# Designing a Binder Against an FeS Cluster Biogenesis Domain

This site posed a mixed chemical problem. Greasy side chains on the target's strands needed covering, while nearby charged and polar groups, and the strand backbone itself, needed suitable partners. The target was an FeS cluster biogenesis domain-containing protein from Micrococcales; the binder was a 69-residue miniprotein.

Target sequence: MLTLTENASTAVRDLTSRAGLPDSGGLRIAESEQQLGSFELALVPEAVPGDEVIDSSGATVFVSQQTSTLLSDLTLDADPSATGSPGFTLAPQQG

Starting binder sequence: SPEIRFLGPDTMRAQMGDDIVAELRKDKDKGIPYIVRFDPSNPEYMKLIGAAFDFAIDNVDLFKKYINQ

Predicted structure:
Amino acid sequence: MLTLTENASTAVRDLTSRAGLPDSGGLRIAESEQQLGSFELALVPEAVPGDEVIDSSGATVFVSQQTSTLLSDLTLDADPSATGSPGFTLAPQQG
Amino acid sequence: SPEIRFLGPDTMRAQMGDDIVAELRKDKDKGIPYIVRFDPSNPEYMKLIGAAFDFAIDNVDLFKKYINQ
């Protein structure tokens, strides 16, 4: 299943808070239906039915059912030094 | 800076030239989704995700006004 670094967890919490979402909200990742091979990212107030729910250090990430396998071997990281909002990266899990 | 476009009754899009930076769509099941091209092997797309979220957050009130007219 997708894992988050501490930097990514911090970034997700920050985005969720800035968007004014409830504590049940978080970052949702889903494969784009309009452009295969691309992903849609969204800030949502709750899980969509069937989503995988990942809780990491107070951050919540939702992965759509069709996307869950694509991300299962990856780690979401964030770069806190970026000007403005942090960038995100996906990298293979070390294992 | 991105140009804002309104597409039908439920979509607001930000573009920089031909590139879509962010797109706010009305969708009860997904919250306030936007579309960013996201390729795990391409770090340039990942850098844009932060800026796309900044834009969406800064403009969500404009979008809510638009969809509620």
């Amino acid at each position: 299943m997708l894992t988050l670094t501490e930097n990514a967890s911090t970034a997700v919490r920050d985005l969720t808070s800035r968007a004014g979402l409830p504590d049940s909200g978080g970052l949702r990742i889903a494969e784009s239906e309009q452009q295969l091979g691309s992903f849609e990212l969204a800030l949502v107030p709750e899980a969509v039915p069937g989503d995988e729910v990942i809780d990491s250090s107070g951050a919540t990430v939702f992965v759509s059912q069709q996307t869950s396998t694509l991300l299962s071997d990856l780690t979401l990281d964030a770069d806190p030094s970026a000007t403005g909002s942090p960038g995100f990266t996906l990298a293979p899990q070390q294992g | 800076s991105p140009e804002i476009r309104f597409l039908g009754p439920d979509t607001m899009r930000a573009q920089m030239g031909d590139d879509i930076v962010a797109e706010l769509r009305k969708d009860k099941d997904k919250g306030i989704p936007y579309i960013v091209r996201f390729d795990p092997s391409n770090p340039e797309y990942m850098k844009l995700i932060g800026a796309a979220f900044d834009f969406a957050i800064d403009n969500v009130d404009l979008f809510k006004k638009y969809i509620n007219q």

On the target, Phe39, Leu41, Leu43, Phe88 and Leu90 supplied most of the greasy surface, with Arg18 and Glu40 as charged neighbours. The starting binder met them with one strand (including Ile35 and Phe38) and one helix (including Met46, Ile49, Phe53, Asp54 and Ile57). All structures and binding effects described here were computed, not measured in a laboratory.

Each mutant was compared with the current lead, which at first was the starting binder.

## 1. R37G/I49L

R37G/I49L left the binder a weaker binder, by prediction. In the lead, the binder's Arg37 had no lasting target contact, while Ile49 on the helix packed against target Leu41 and Phe88. The mutant's modelled interface was too uncertain to read, so the loss could not be assigned to either mutation. The lead was kept.

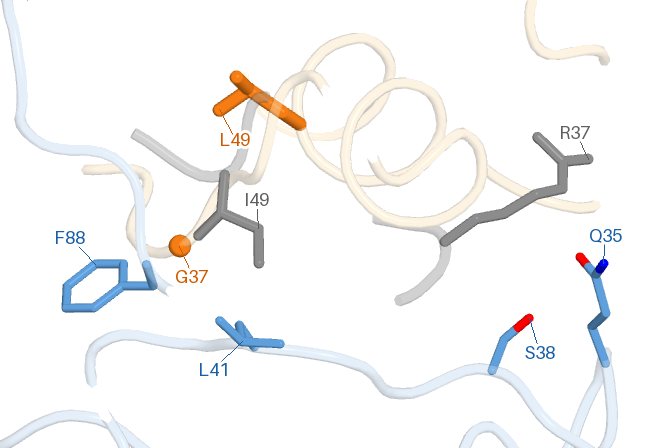
R37G/I49L laid onto the earlier pose, with the old side chains in gray, the new ones in orange and target residues Gln35, Ser38, Leu41 and Phe88 in blue. Dashes in these pictures mark polar contacts in a single prediction; the text counts only contacts that most of the models share.

## 2. G31S/Y34P/F53L

What G31S/Y34P/F53L produced, where the target was concerned, was weaker predicted binding. Binder Phe53 had filled a greasy pocket lined by target Leu15, Leu27, Leu41, Ala42 and Leu43; Gly31 and Tyr34 made only light contacts. Leucine is smaller than phenylalanine and may have filled that pocket less well, but three mutations came together and the new contacts were unreliable. The lead stayed unchanged.

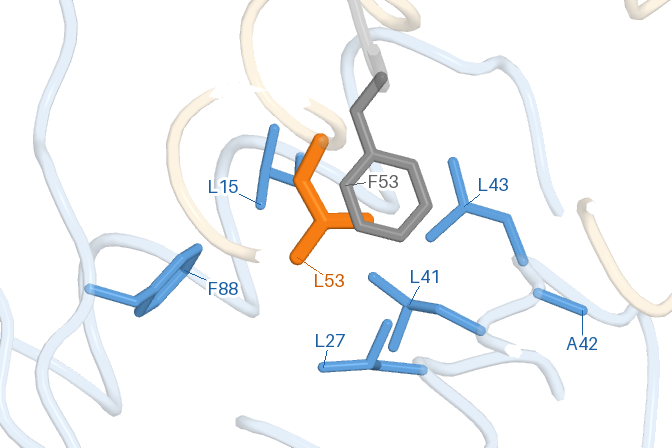
F53L beside target residues Leu15, Leu27, Leu41, Ala42, Leu43 and Phe88.

## 3. F38V

Binding was evaluated computationally for F38V, which neither helped nor hurt it appreciably. On the binder's strand, Phe38 had packed against target Phe39, Leu41 and Leu90. Val38 lost that packing but formed a backbone-to-backbone hydrogen bond with Phe39, while binder Ile35 lost its contact with target Glu40. The new hydrogen bond may have offset the lost greasy contact. With no gain predicted, Phe38 stayed.

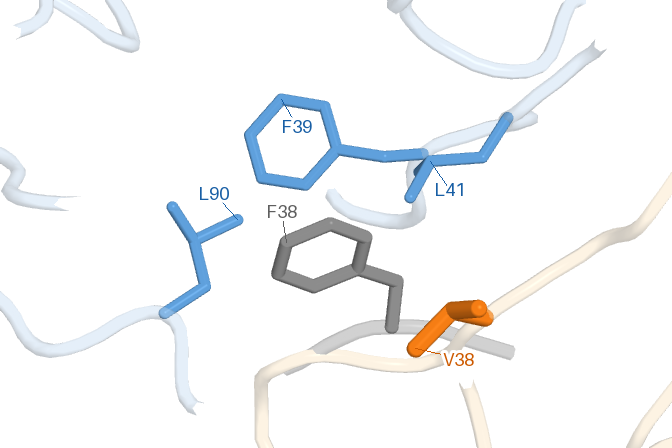
F38V beside target residues Phe39, Leu41 and Leu90.

## 4. R37E/K47R/D54T

R37E/K47R/D54T vs. the current lead, in predicted binding: advantage to the current lead. Binder Asp54, on the helix, had formed a salt bridge with target Arg18 and hydrogen bonds with Ser85. Threonine carries no charge, so it could not replace the salt bridge, a likely part of the loss. Arg37 and Lys47 had no lasting contacts beforehand, yet their mutations could not be ruled out as causes. None was carried forward.

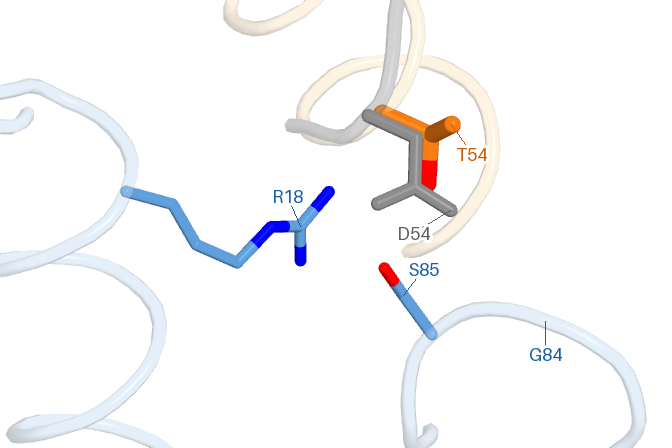
D54T laid onto the earlier pose, beside target residues Arg18, Gly84 and Ser85.

## 5. K30P/P40F

After K30P/P40F, the binder was predicted to bind about as before. Lys30 had sat near target Arg28, an unfavorable pairing of like charges, which Pro30 removed. In the loop, Phe40 kept Pro40's contact with target Phe39 and added Leu90. Elsewhere, binder Gly50 gained a backbone hydrogen bond with Pro86, but Asp54 lost one to the backbone of Ser85. These gains and losses may have balanced. The lead remained in place.

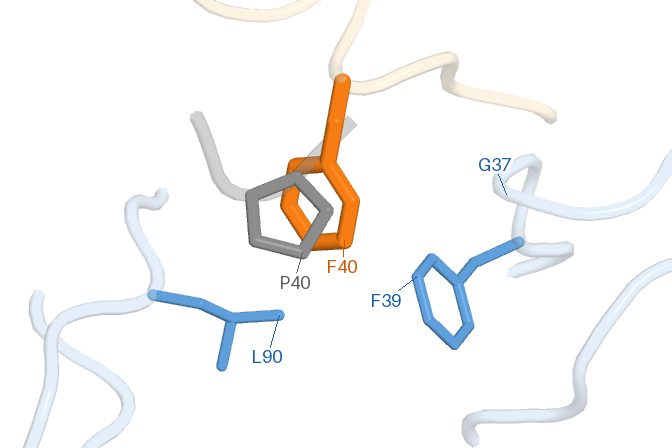
P40F with the old binder laid onto the new pose, beside target residues Gly37, Phe39 and Leu90.

## 6. I32W/M46F

For the I32W/M46F mutant, the interface with the target was predicted to bind worse. Ile32 had only grazed target Ala42 and Leu43. Met46, on the helix, had packed against Phe88 and Thr89 and shared a backbone hydrogen bond with Phe88. Both replacements were bulkier aromatics, which may have been hard to accommodate, although the uncertain pose could not confirm this. Both were dropped.

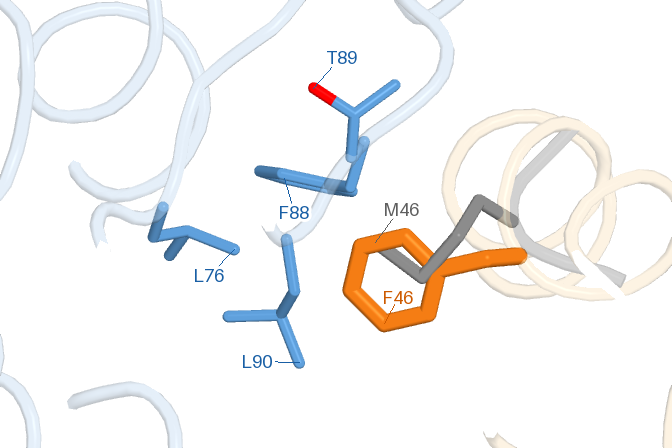
M46F beside target residues Leu76, Phe88, Thr89 and Leu90.

## 7. F38V/F53N/I57Q

F38V/F53N/I57Q left the binder a weaker binder, according to the model. Phe53 had occupied the greasy pocket around target Leu15 and Leu41, and Ile57 had packed against Arg18 and Ala19. Asparagine and glutamine are polar, so they probably suited those contacts less well. F38V alone had made little difference, but the mutant did not separate F53N from I57Q. The lead was retained.

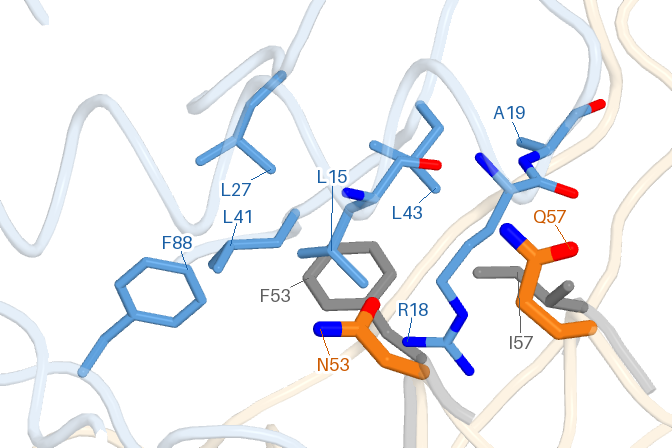
F53N and I57Q laid onto the earlier pose, beside target residues Leu15, Arg18, Ala19, Leu27, Leu41, Leu43 and Phe88.

## 8. P33L

What P33L produced, where the target was concerned, was much tighter predicted binding. Pro33 had lightly touched target Ala42; Leu33 made similarly slight contacts with Leu43, Val44 and Pro45. The clearer gains lay nearby: Lys30 packed on Pro45, Tyr34 formed a backbone hydrogen bond with Leu43, and Arg37 reached Glu40. Proline fits poorly within strands, so its removal may have let this one pair better. Phe38's contact with Leu90 and Asp54's hydrogen bond to the Ser85 backbone were lost. P33L was carried forward as the current lead.

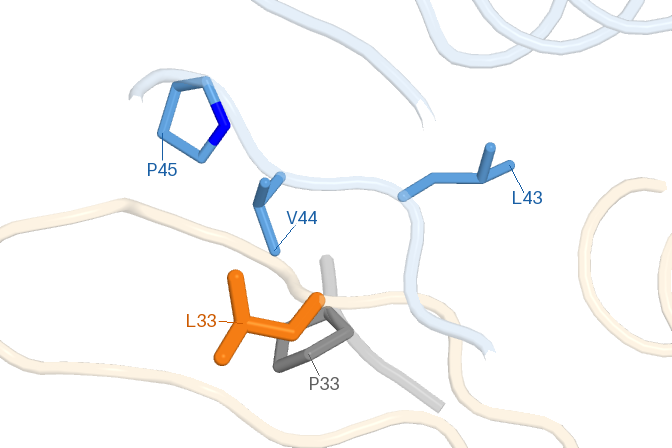
P33L with the old binder laid onto the new pose, beside target residues Leu43, Val44 and Pro45.

## 9. L33V/D39G/F53H

Binding was evaluated computationally for L33V/D39G/F53H, which hurt it badly. Leu33 and Asp39 had made only slight contacts, whereas Phe53 still packed against target Leu15, Leu27, Leu41 and Leu43. Histidine is more polar than phenylalanine and was probably a poorer match for that greasy pocket. The combined mutations and unreliable pose left the blame unsettled. The P33L lead stood.

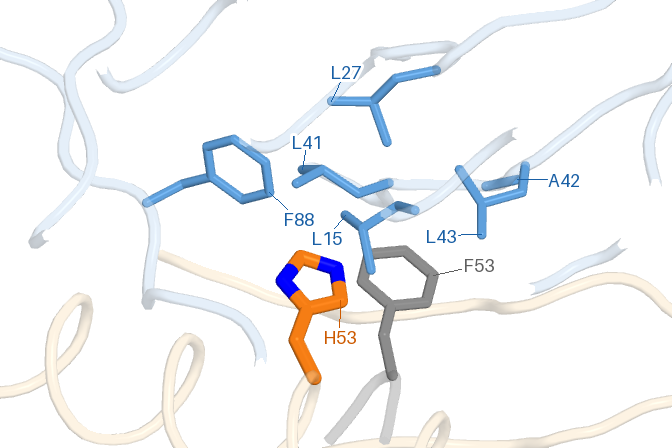
F53H beside target residues Leu15, Leu27, Leu41, Ala42, Leu43 and Phe88.

## 10. Y34F

Y34F vs. the current lead, in predicted binding: advantage to the current lead. This mutation removed only a hydroxyl group. Phe34 kept the packing on target Ala19 and Leu43 and the backbone hydrogen bond with Leu43, while Asp54 even gained packing on Ser85. The contacts therefore did not explain the loss. Tyr34 was kept.

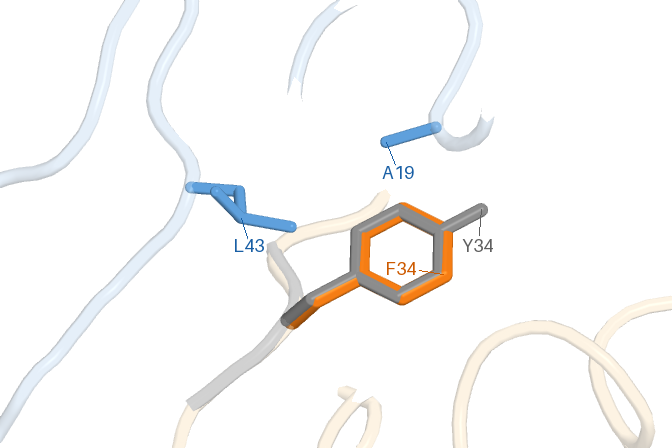
Y34F beside target residues Ala19 and Leu43.

## 11. M46S/A51E

After M46S/A51E, the binder was predicted to bind tighter. Met46 had packed against target Phe88, Thr89 and Leu90; Ser46 gave up that greasy contact, but its side chain hydrogen-bonded to the backbone of Phe88. Binder Tyr45 also gained packing on Thr89 and a hydrogen bond to the backbone of Leu90. Small, polar serine may have suited this exposed backbone. Glu51 made no lasting contact, but its contribution was not tested separately. Both mutations joined the lead.

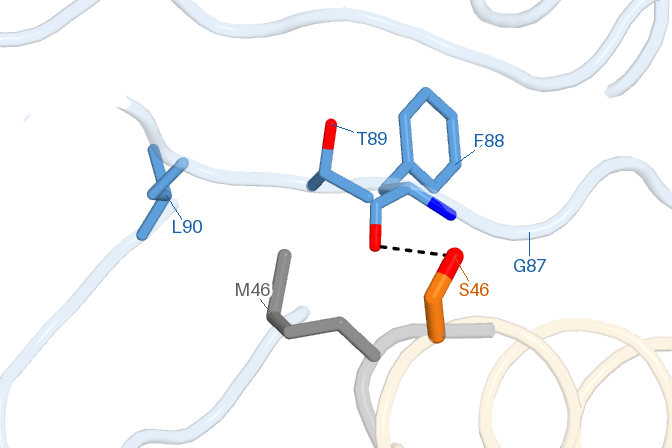
M46S beside target residues Gly87, Phe88, Thr89 and Leu90.

## 12. D19G/I20V/K47R

For the D19G/I20V/K47R mutant, the interface with the target was predicted to bind better. Asp19 had made no lasting contact, but the backbone of Gly19 hydrogen-bonded to target Gln35. Ile49 and Phe53 also gained packing on Phe88. Positions 20 and 47 touched nothing steadily before or after. Glycine's flexibility may have helped the loop reach Gln35, though no mutation was isolated. All three were carried forward.

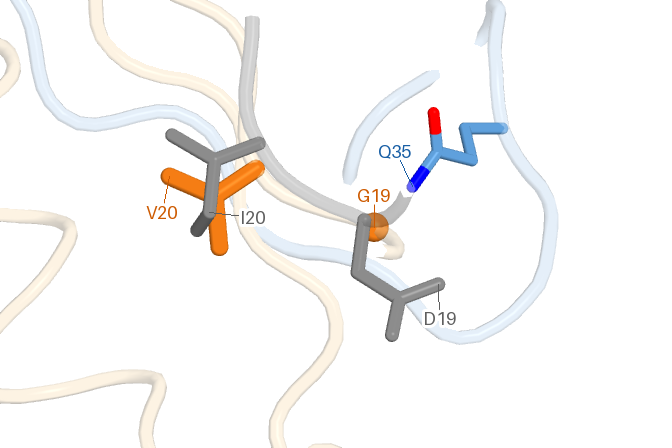
D19G and I20V beside target residue Gln35.

## 13. K30R

K30R left the binder an equally good binder, by prediction. Lys30 had packed against target Pro45, and Arg30 did the same. Both side chains are long and positively charged, which probably explains the small effect. The lead kept Lys30.

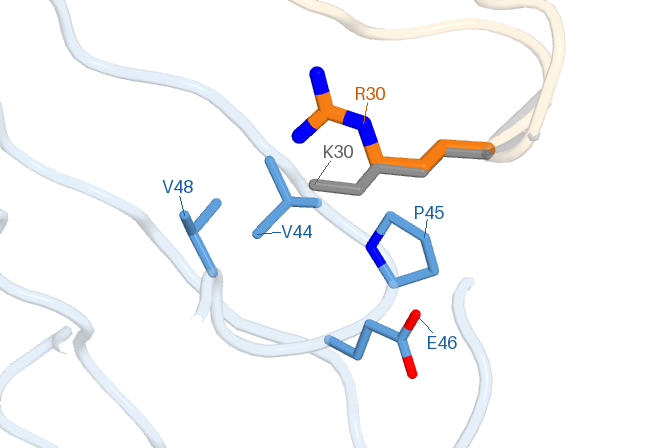
K30R beside target residues Val44, Pro45, Glu46 and Val48.

## 14. V36L/F38I/D54Y

What V36L/F38I/D54Y produced, where the target was concerned, was far weaker predicted binding. Tyr54 hydrogen-bonded to target Asp14 and Arg18, but, being neutral, could not keep Asp54's salt bridge with Arg18. That loss may have mattered. Leu36 preserved its backbone hydrogen bond with Leu41, while Ile38 lost packing on Phe39. Arg37 also lost its contacts with Ser32 and Gln34, so no single mutation could be blamed. The lead was unchanged.

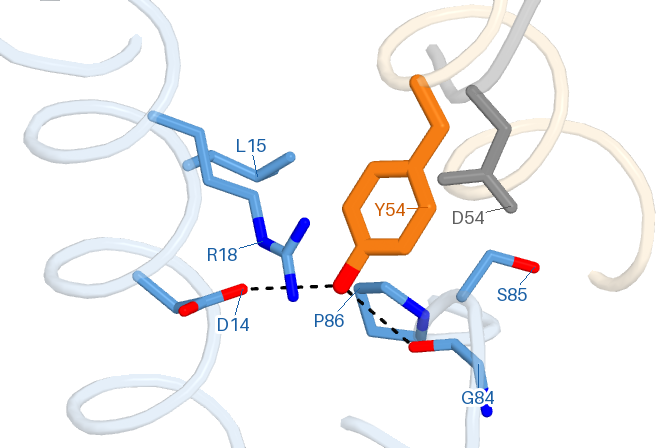
D54Y beside target residues Asp14, Leu15, Arg18, Gly84, Ser85 and Pro86.

## 15. K30L

Binding was evaluated computationally for K30L, which neither helped nor hurt it to any clear degree. Leu30 kept Lys30's packing on target Pro45 and added Glu46. Greasy contact with proline does not require a charge, which may be why leucine served equally well. Lys30 remained.

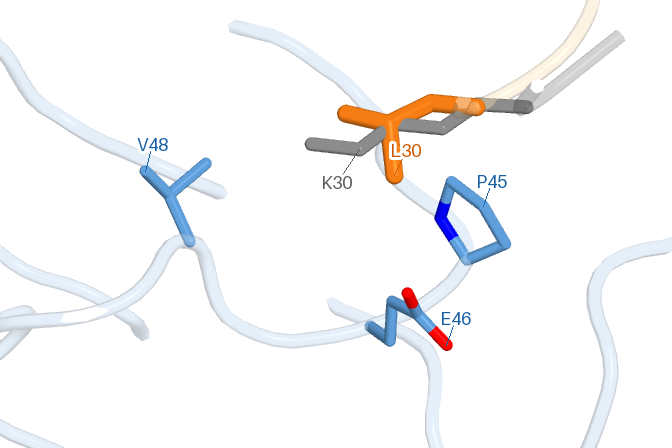
K30L beside target residues Pro45, Glu46 and Val48.

## 16. M16I/K30R/Y34F

M16I/K30R/Y34F vs. the current lead, in predicted binding: a tie. Position 16 made no lasting target contact in either version. Arg30 still packed on Pro45, and Phe34 retained every contact of Tyr34. The unchanged contacts fit the tie, but they did not explain why Y34F had looked worse in an earlier lead. The lead stayed as it was.

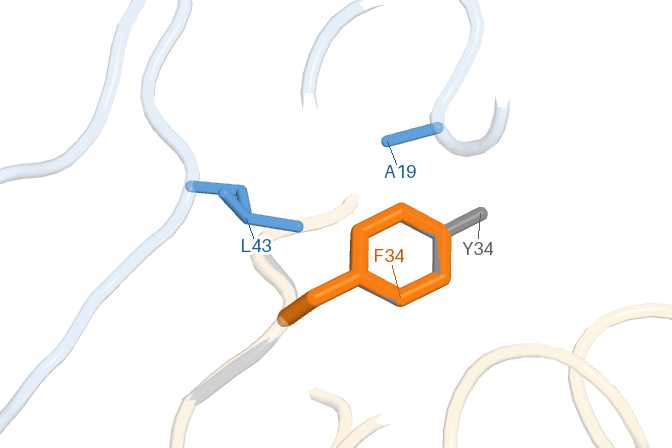
Y34F beside target residues Ala19 and Leu43.

## 17. I35Q/R37W/F38Y

After I35Q/R37W/F38Y, the binder was predicted to bind far more loosely. Arg37 had formed a salt bridge with target Glu40 and hydrogen bonds with Ser32 and Gln34; Trp37 only packed on Glu40. Losing the positive charge probably contributed. Gln35 did hydrogen-bond to Glu40, and Tyr38 kept its packing on Phe39 and Leu41, but the three effects could not be separated. The lead was not replaced.

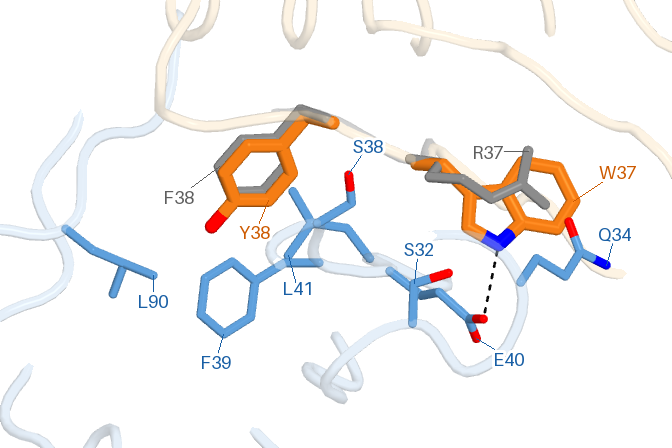
R37W and F38Y beside target residues Ser32, Gln34, Ser38, Phe39, Glu40, Leu41 and Leu90.

## The Final Design

The best design overall was therefore the lead from mutant 12, carrying P33L, M46S, A51E, D19G, I20V and K47R. It was predicted to bind far better than the starting binder.

Final binder sequence: SPEIRFLGPDTMRAQMGDGVVAELRKDKDKGILYIVRFDPSNPEYSRLIGEAFDFAIDNVDLFKKYINQ

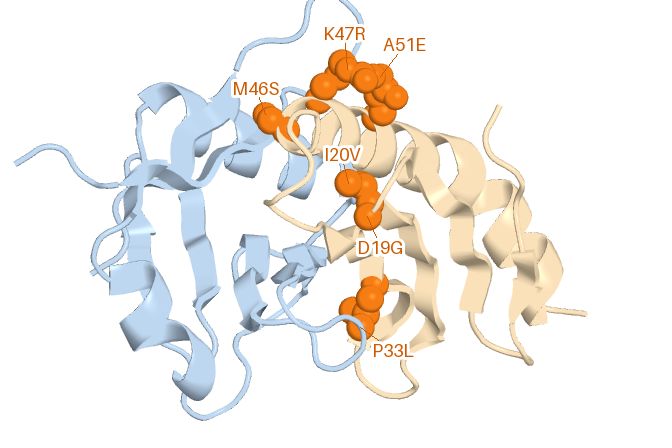
The whole final complex, with the target in pale blue, the binder in pale orange and the side chains that differ from the start as orange spheres.

## What This Target Wants from a Binder

The predictions favor a greasy helix face, with Phe53 against target Leu15, Leu41, Leu43 and Phe88, supported by Ile49 and Ile57. Leucine, asparagine and histidine at position 53 all appeared in weaker mutants, though never alone. Asp54 suits Arg18, and Arg37 suits Glu40; replacing either is best avoided, with the same caution about combined mutations.

On the strand, the clearest single lesson is to prefer leucine over proline at position 33. Backbone pairing through positions 34, 36 and 38 also belongs to the favored interface. Position 38 tolerated valine in the starting binder, so its aromatic ring is not a proven need. Position 30 accepts lysine, arginine or leucine against Pro45, and the case for tyrosine over phenylalanine at 34 is mixed.

Near Phe88, a small polar Ser46 looks preferable to a bulky aromatic, and Gly19 offers a backbone contact to Gln35. Both lessons come from combined mutations and remain tentative.